Biochemist: The target is the bacterial UPF0102 protein E6J66_14505: MCSSPAVSTRMRFGALGEEAAADLLRSGGYRIVARNHRCPRGEIDLIAEKGELLVFVEVRTRATGAFGGPEETVNQRKQRRVIAAARDYLAQRRGPAKAARFDVIAVVDGPQGPALTHFENAFDAGP

The starting binder is a nanobody: QLQLQESGPGLVKPSETLSLTCTVSGGSVSTSGSYNGWIRQPPGKGLEWIGHILSSGKAFYEPSLENRVTISVDTSKNQFSLKLSSVTAADTAVYYCARRDMTKDGIHRGQGTLVTVSS

In silico complex, binder last:
Amino acid sequence: MCSSPAVSTRMRFGALGEEAAADLLRSGGYRIVARNHRCPRGEIDLIAEKGELLVFVEVRTRATGAFGGPEETVNQRKQRRVIAAARDYLAQRRGPAKAARFDVIAVVDGPQGPALTHFENAFDAGP
Amino acid sequence: QLQLQESGPGLVKPSETLSLTCTVSGGSVSTSGSYNGWIRQPPGKGLEWIGHILSSGKAFYEPSLENRVTISVDTSKNQFSLKLSSVTAADTAVYYCARRDMTKDGIHRGQGTLVTVSS
């Protein structure tokens, strides 16, 4: 019972998207401080810093073979999960307070490789 | 201005290794926030992604080719390369080297080079 190529492809493209997103953030002057932070109520793909700013990044990728769809937005349920994980991270973090921002990096697989778009301030956590 | 130029043999015998080089000019082959790779177009078919390599050195390949393909970078020559082993007639295609700069919306592609796999 070998895994299907579709299962392997999804896992590889997920890792590809996260690595590409991390590289994109680094090129913008961010430092990656955590990956795949999880708590019972949520998860965050990447957490990055730049100066006094701490950014919680959700990486959205499409399945292999799906192309031409519109840029996906992060729905409110997923936003709550990211926010919960961010609050968990902040509760454990030591150091000076930093401004928080929630970003999305969209990764679209295509015939010429992945295309990435960075949406800064994609959603807010509220006060 | 960034330019990409493919080079290598246009004829490869079955079971041998297809080897191509892409020379980058007008920019560095290893630029953070970019990736370099290869795509191909078999006769009468659409473009097929082969793989790419990030500035970190990590390479990712099309799963159906993964066991036969290697992409590498030579920073001293400002080049990256493709090796595809154990070729068959199905690997006959126009091969393009390509580069996407993730901080800008766009792709740079070479002119393409036809590689024919034939006895």

Where do they meet?

Structural biologist: On a helical face of the target running from Arg12 to Ser27, and on the loop and strand from Pro111 to Leu116. Numbering is sequential along each chain, with no antibody scheme. Every structure and binding effect here is computed rather than measured.

Biochemist: In the binder's CDR1, Tyr35 rests on target Pro114 and hydrogen-bonds to its backbone. Give a verdict on phenylalanine in place of Tyr35: tighter, looser or the same?

Structural biologist: Looser, by prediction, with no reliable pose. Phenylalanine lacks the hydroxyl, so the starting design may depend on that hydrogen bond.

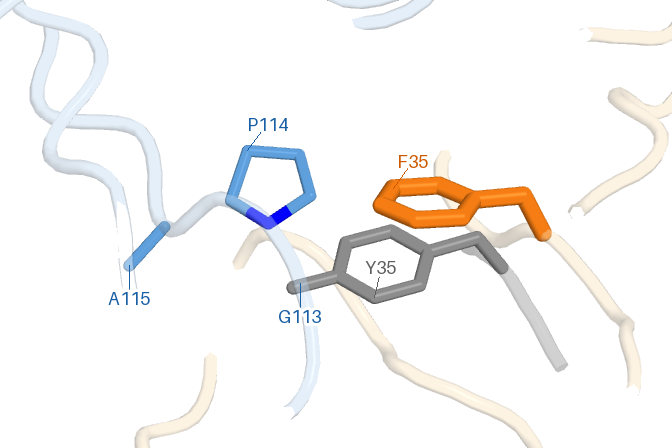
Phenylalanine (orange) in place of Tyr35 (gray), with target Gly113, Pro114 and Ala115 in blue. Dashes in these pictures mark polar contacts in a single prediction; the text goes by what most predictions agree on, which may be fewer bonds.

Biochemist: Gain, loss or no change from threonine in place of that same Tyr35?

Structural biologist: A predicted loss, again without a dependable pose. Threonine has a hydroxyl but is probably too short to reach target Pro114.

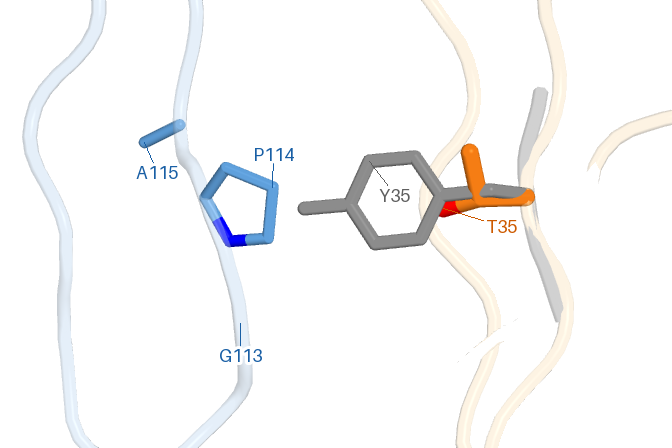
Threonine in place of Tyr35, overlaid on the earlier pose beside target Pro114.

Biochemist: Ser32 in CDR1 hydrogen-bonds to target Asp23. With arginine in its place, is binding increased, decreased or unchanged?

Structural biologist: Essentially unchanged in the model. Arginine lies against target Arg26 and Ser27, and binder Trp49 picks up target Leu16, perhaps offsetting the lost bond. The starting design remains the incumbent.

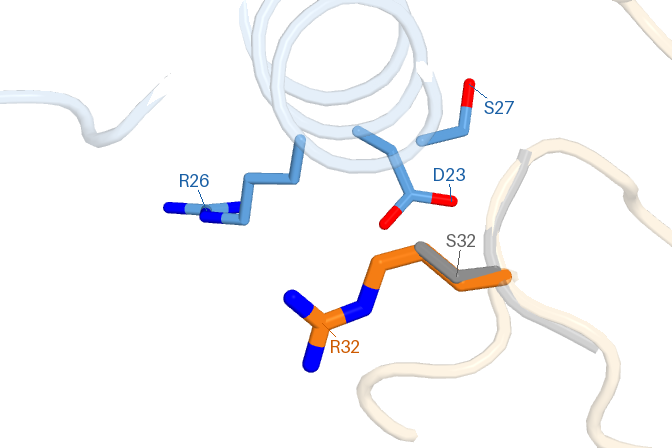
Arginine in place of Ser32 near target Asp23, Arg26 and Ser27, with the old binder overlaid on the new pose.

Biochemist: Met102 in CDR3 nestles among target Ala20, Asp23, Leu24 and Leu116. Which way does binding move with aspartate in its place?

Structural biologist: Downward, as computed, and the binder cannot be placed with confidence. A short, charged side chain probably suits neither that largely hydrophobic patch nor the negative charge of target Asp23.

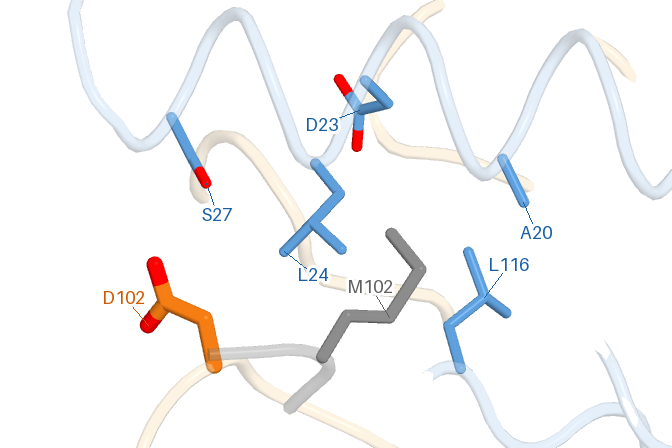
Aspartate in place of Met102, overlaid on the earlier pose among target Ala20, Asp23, Leu24 and Leu116.

Biochemist: Leu54 in CDR2 leans on target Glu19. Should I expect histidine in its place to boost binding?

Structural biologist: No, expect a decline. No trustworthy pose emerges, but a polar ring may fit against the helix less well than leucine does.

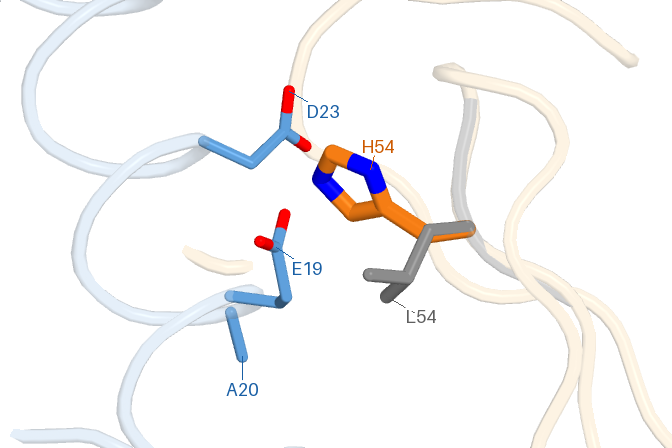
Histidine in place of Leu54, overlaid on the earlier pose by target Glu19, Ala20 and Asp23.

Biochemist: Phe60 in CDR2 covers target Leu16 and Glu19. What is the verdict on proline in its place?

Structural biologist: Looser predicted binding, with the pose uncertain. Proline removes the aromatic surface and constrains the backbone, and either could be responsible.

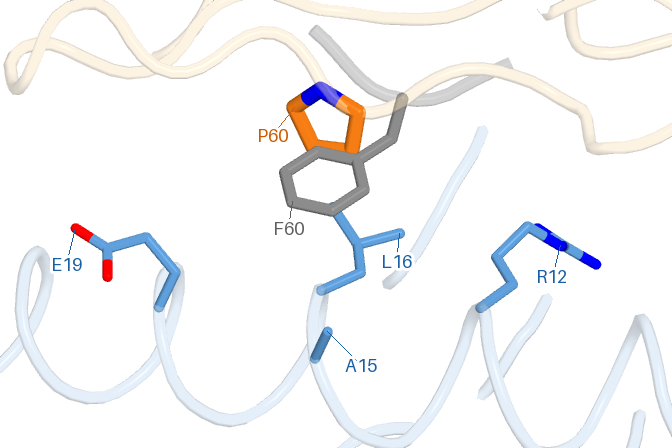
Proline in place of Phe60, near target Leu16 and Glu19.

Biochemist: Arg100 in CDR3 hydrogen-bonds to the target backbone at Pro114 and touches Ala115. Gain, loss or no change from tryptophan in its place?

Structural biologist: A computed loss, with no convincing placement. A rigid indole probably cannot reproduce arginine's flexible reach toward backbone carbonyls.

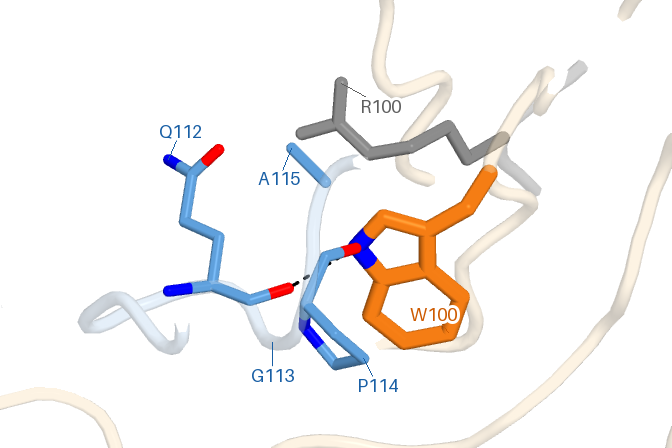
Tryptophan in place of Arg100, beside target Gln112 through Ala115.

Biochemist: Ser34 in CDR1 only grazes target Asp23. How would you classify binding with tyrosine in its place?

Structural biologist: Greatly increased, by prediction, and this variant becomes the incumbent. The tyrosine also just brushes Asp23, so its own contacts don't explain the gain. Elsewhere, binder Met102 gains a backbone-to-backbone hydrogen bond with target Leu116, while binder Ser32 and Thr103 meet target Ser27 and Leu24, respectively. In the framework, Ile39 and Leu47 leave target Gln112, and Trp49 leaves target Gly113. The ring may act indirectly by bracing the binder's loops.

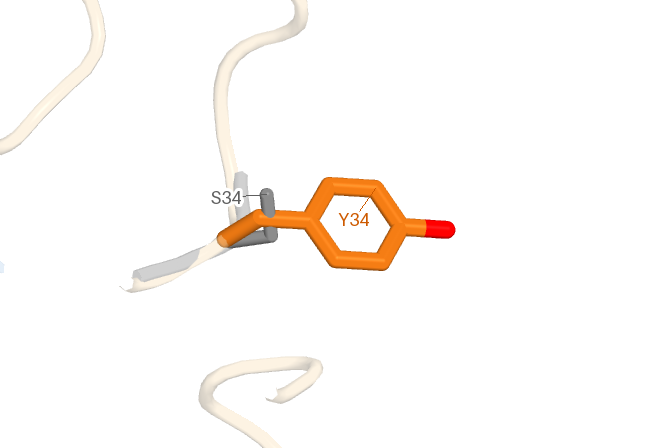
Tyrosine in place of Ser34, with no target residue near enough to draw.

Biochemist: Binder Ser32 now sits against target Ser27. Which direction does binding take with histidine in its place?

Structural biologist: Upward in the model, so His32 joins Tyr34 in the incumbent. It hydrogen-bonds to target Asp23 and lies across Asp23, Arg26 and Ser27. The ring likely helps by covering more of the helix.

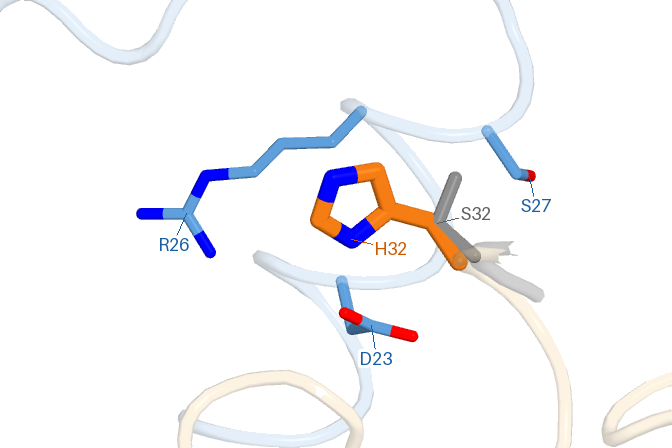
Histidine in place of Ser32, with target Asp23, Arg26 and Ser27.

Biochemist: Thr103 in CDR3 contacts target Leu24. Should I expect a boost from tyrosine in its place?

Structural biologist: No, expect a steep decline. Without a credible pose the cause is uncertain, but the space beside Leu24 may be too tight for a ring.

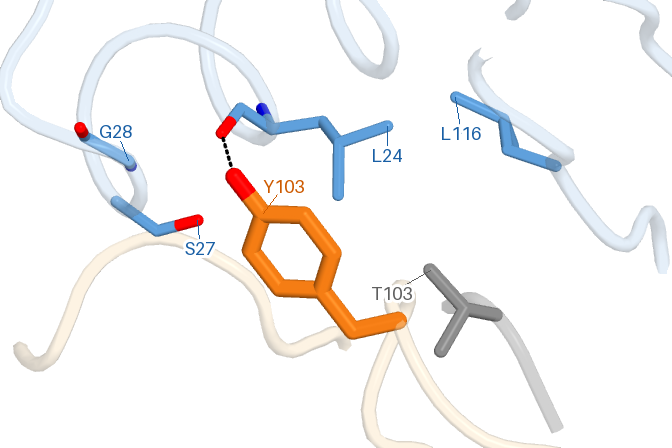
Tyrosine in place of Thr103, near target Leu24, Ser27, Gly28 and Leu116.

Biochemist: Tyr61 in CDR2 scarcely reaches target Arg12. Tighter, looser or the same with phenylalanine in its place?

Structural biologist: About the same, as modelled, so the incumbent stays. Phenylalanine makes no lasting target contact, and binder Arg100 loses its bond to target Pro114. The hydroxyl at this position appears dispensable.

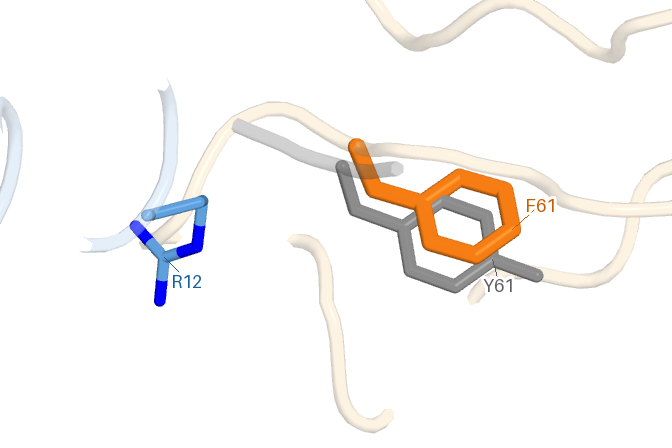
Phenylalanine in place of Tyr61, with target Arg12.

Biochemist: The incumbent's Tyr35 still touches target Pro114 and bonds to its backbone. Gain, loss or no change from phenylalanine in place of Tyr35 in this setting?

Structural biologist: A predicted gain, and the change is carried forward. Phe35 gives up the hydrogen bond and settles against target Ala20, Pro114 and Leu116. Binder Trp49, Leu54 and Phe60 add contacts with target Gly113, Asp23 and Ala20, respectively, though binder Arg100 loses a bond to the backbone of target Gly113.

The same change hurt the starting design. With Tyr34 and His32 present, the binder may sit so that a bare ring can enter the hydrophobic patch, although no variant separates their roles in this reversal.

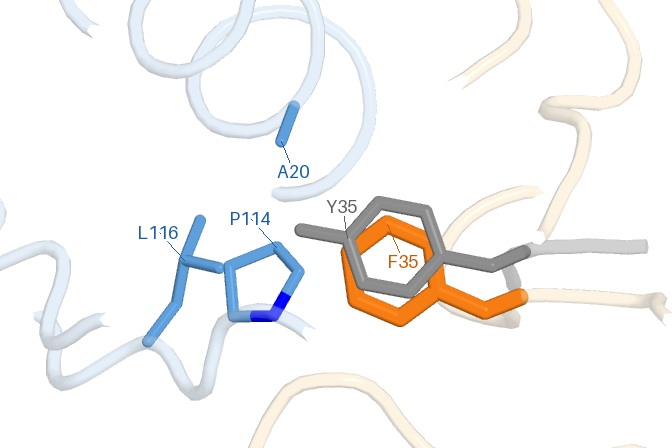
Phenylalanine in place of Tyr35, among target Ala20, Pro114 and Leu116.

Biochemist: Lys58 in CDR2 lies against target Glu19. Is binding increased, decreased or unchanged with threonine in its place?

Structural biologist: Roughly unchanged, by prediction, and lysine stays. Threonine also touches Glu19, while binder Phe60 trades target Ala20 for Phe13. A positive charge seems unnecessary here.

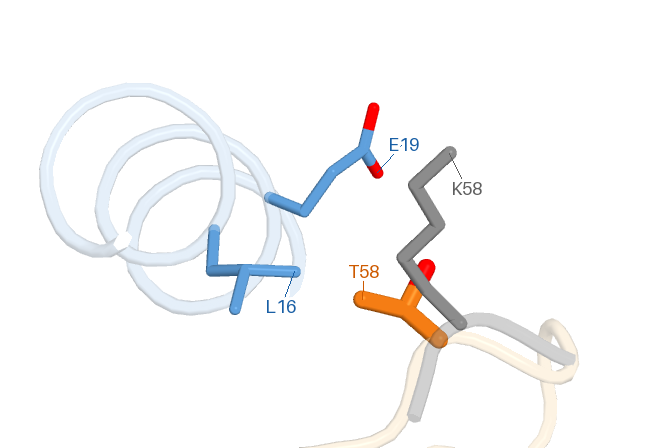
Threonine in place of Lys58, near target Leu16 and Glu19.

Biochemist: Binder Met102 retains its contacts with target Ala20, Asp23, Leu24 and Leu116, plus the backbone bond to Leu116. Which way does binding go with tryptophan in its place?

Structural biologist: Sharply downward, as computed. Tryptophan keeps the backbone bond, touches target Ala20 and Leu116, and hydrogen-bonds to Asp23, but loses Leu24. The pose shifts, parting binder Phe35 from target Ala20 and Leu116, and binder Leu54 from target Asp23. The bulky ring probably crowds its neighbors off the patch.

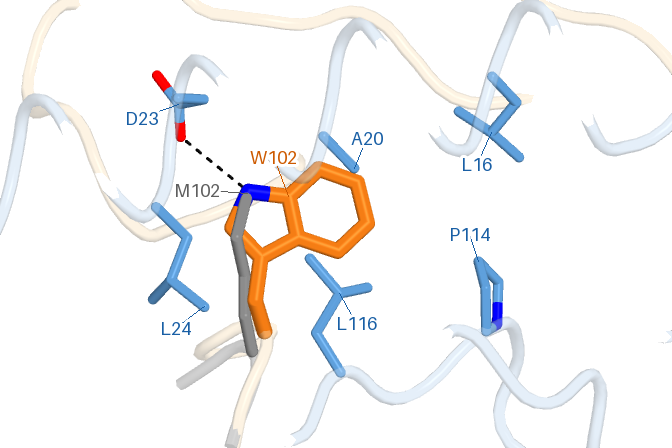
Tryptophan in place of Met102, among target Ala20, Asp23, Leu24 and Leu116.

Biochemist: Asp101 in CDR3 has no consistent target contact. Should I expect proline in its place to boost binding?

Structural biologist: No, expect no real change. Proline makes no stable contact either. Binder Leu54 loses target Asp23 and binder Ile107 loses target Gln112, apparently at little cost. The incumbent stands.

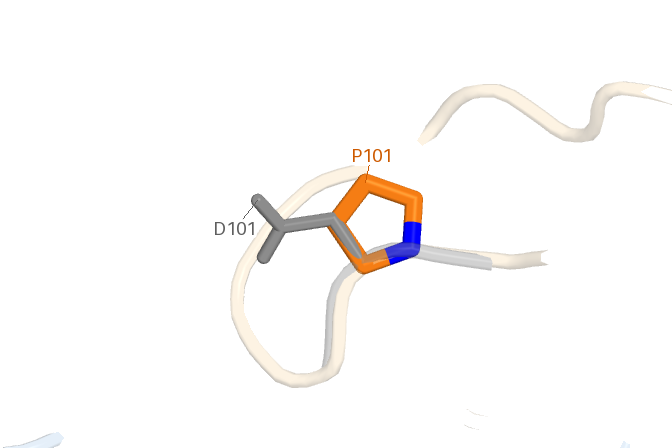
Proline in place of Asp101, with no target residue close enough to show.

Biochemist: Gly106 in CDR3 also lacks a steady partner on the target. Your verdict on serine in its place?

Structural biologist: Much the same predicted binding, so glycine stays. Serine doesn't engage the target either, which may be why it is tolerated.

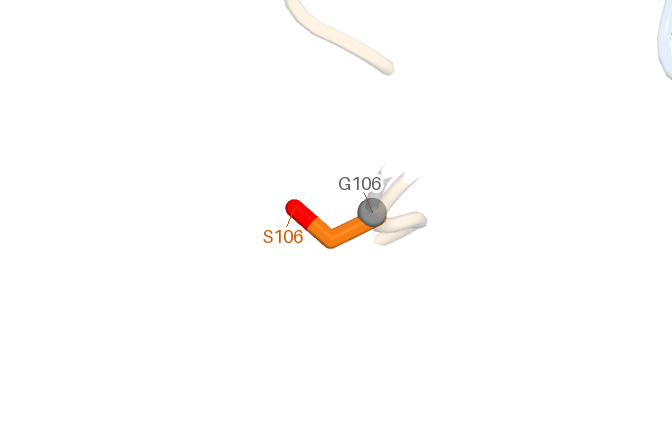
Serine in place of Gly106, with no target residue within drawing range.

Biochemist: Binder His32 bonds to target Asp23 and covers Asp23, Arg26 and Ser27. Gain, loss or no change from tyrosine in its place?

Structural biologist: No appreciable change in the model, and histidine stays. Tyrosine covers the same residues without the hydrogen bond, suggesting that ring packing matters more than that bond.

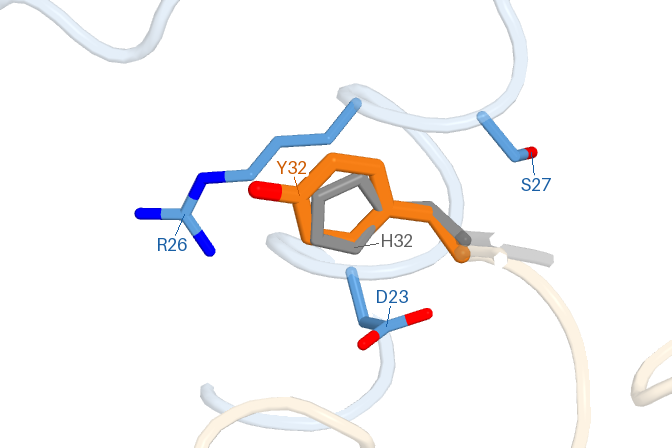
Tyrosine in place of His32, beside target Asp23, Arg26 and Ser27.

Biochemist: Which design comes out best overall?

Structural biologist: The one with histidine in place of Ser32, tyrosine in place of Ser34 and phenylalanine in place of Tyr35. Its interface is modelled with confidence, and its predicted binding is far better than the start's.

Its sequence is: QLQLQESGPGLVKPSETLSLTCTVSGGSVSTHGYFNGWIRQPPGKGLEWIGHILSSGKAFYEPSLENRVTISVDTSKNQFSLKLSSVTAADTAVYYCARRDMTKDGIHRGQGTLVTVSS

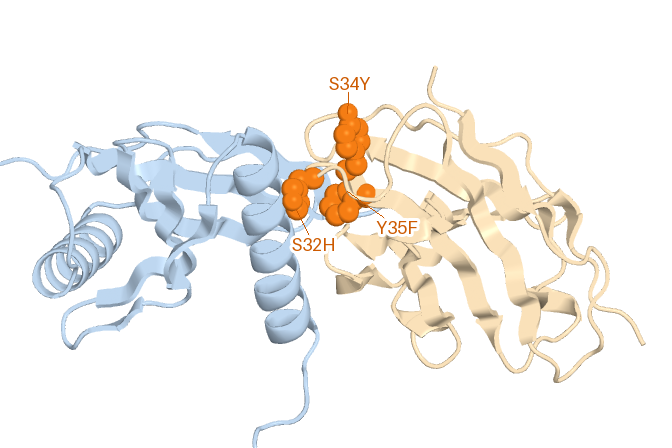
The whole final complex, with the target pale blue, the binder pale orange and the side chains that differ from the start as orange spheres.

Biochemist: So what does this target want from a binder?

Structural biologist: The predictions favor well-fitted hydrophobic side chains, binder Phe35 and Met102, on the patch formed by target Ala20, Leu24, Pro114 and Leu116. They favor tyrosine at binder position 34, probably as indirect support, and a histidine or tyrosine ring at 32 against the helix. Phe35 was favored only with Tyr34 and His32 already present.

Around that center, they favor keeping binder Leu54 and Phe60 on the helix, a small Thr103 beside target Leu24, and Arg100 bonding to the target backbone at Gln112 and Pro114. The binder's own backbone contributes too, with Gly33 bonding to target Asp23 and Met102 to target Leu116. Binder positions 58, 61, 101 and 106 tolerate the changes tried.

They argue against aspartate or tryptophan at binder position 102, large rings at 100 or 103, threonine at 35, histidine at 54 and proline at 60.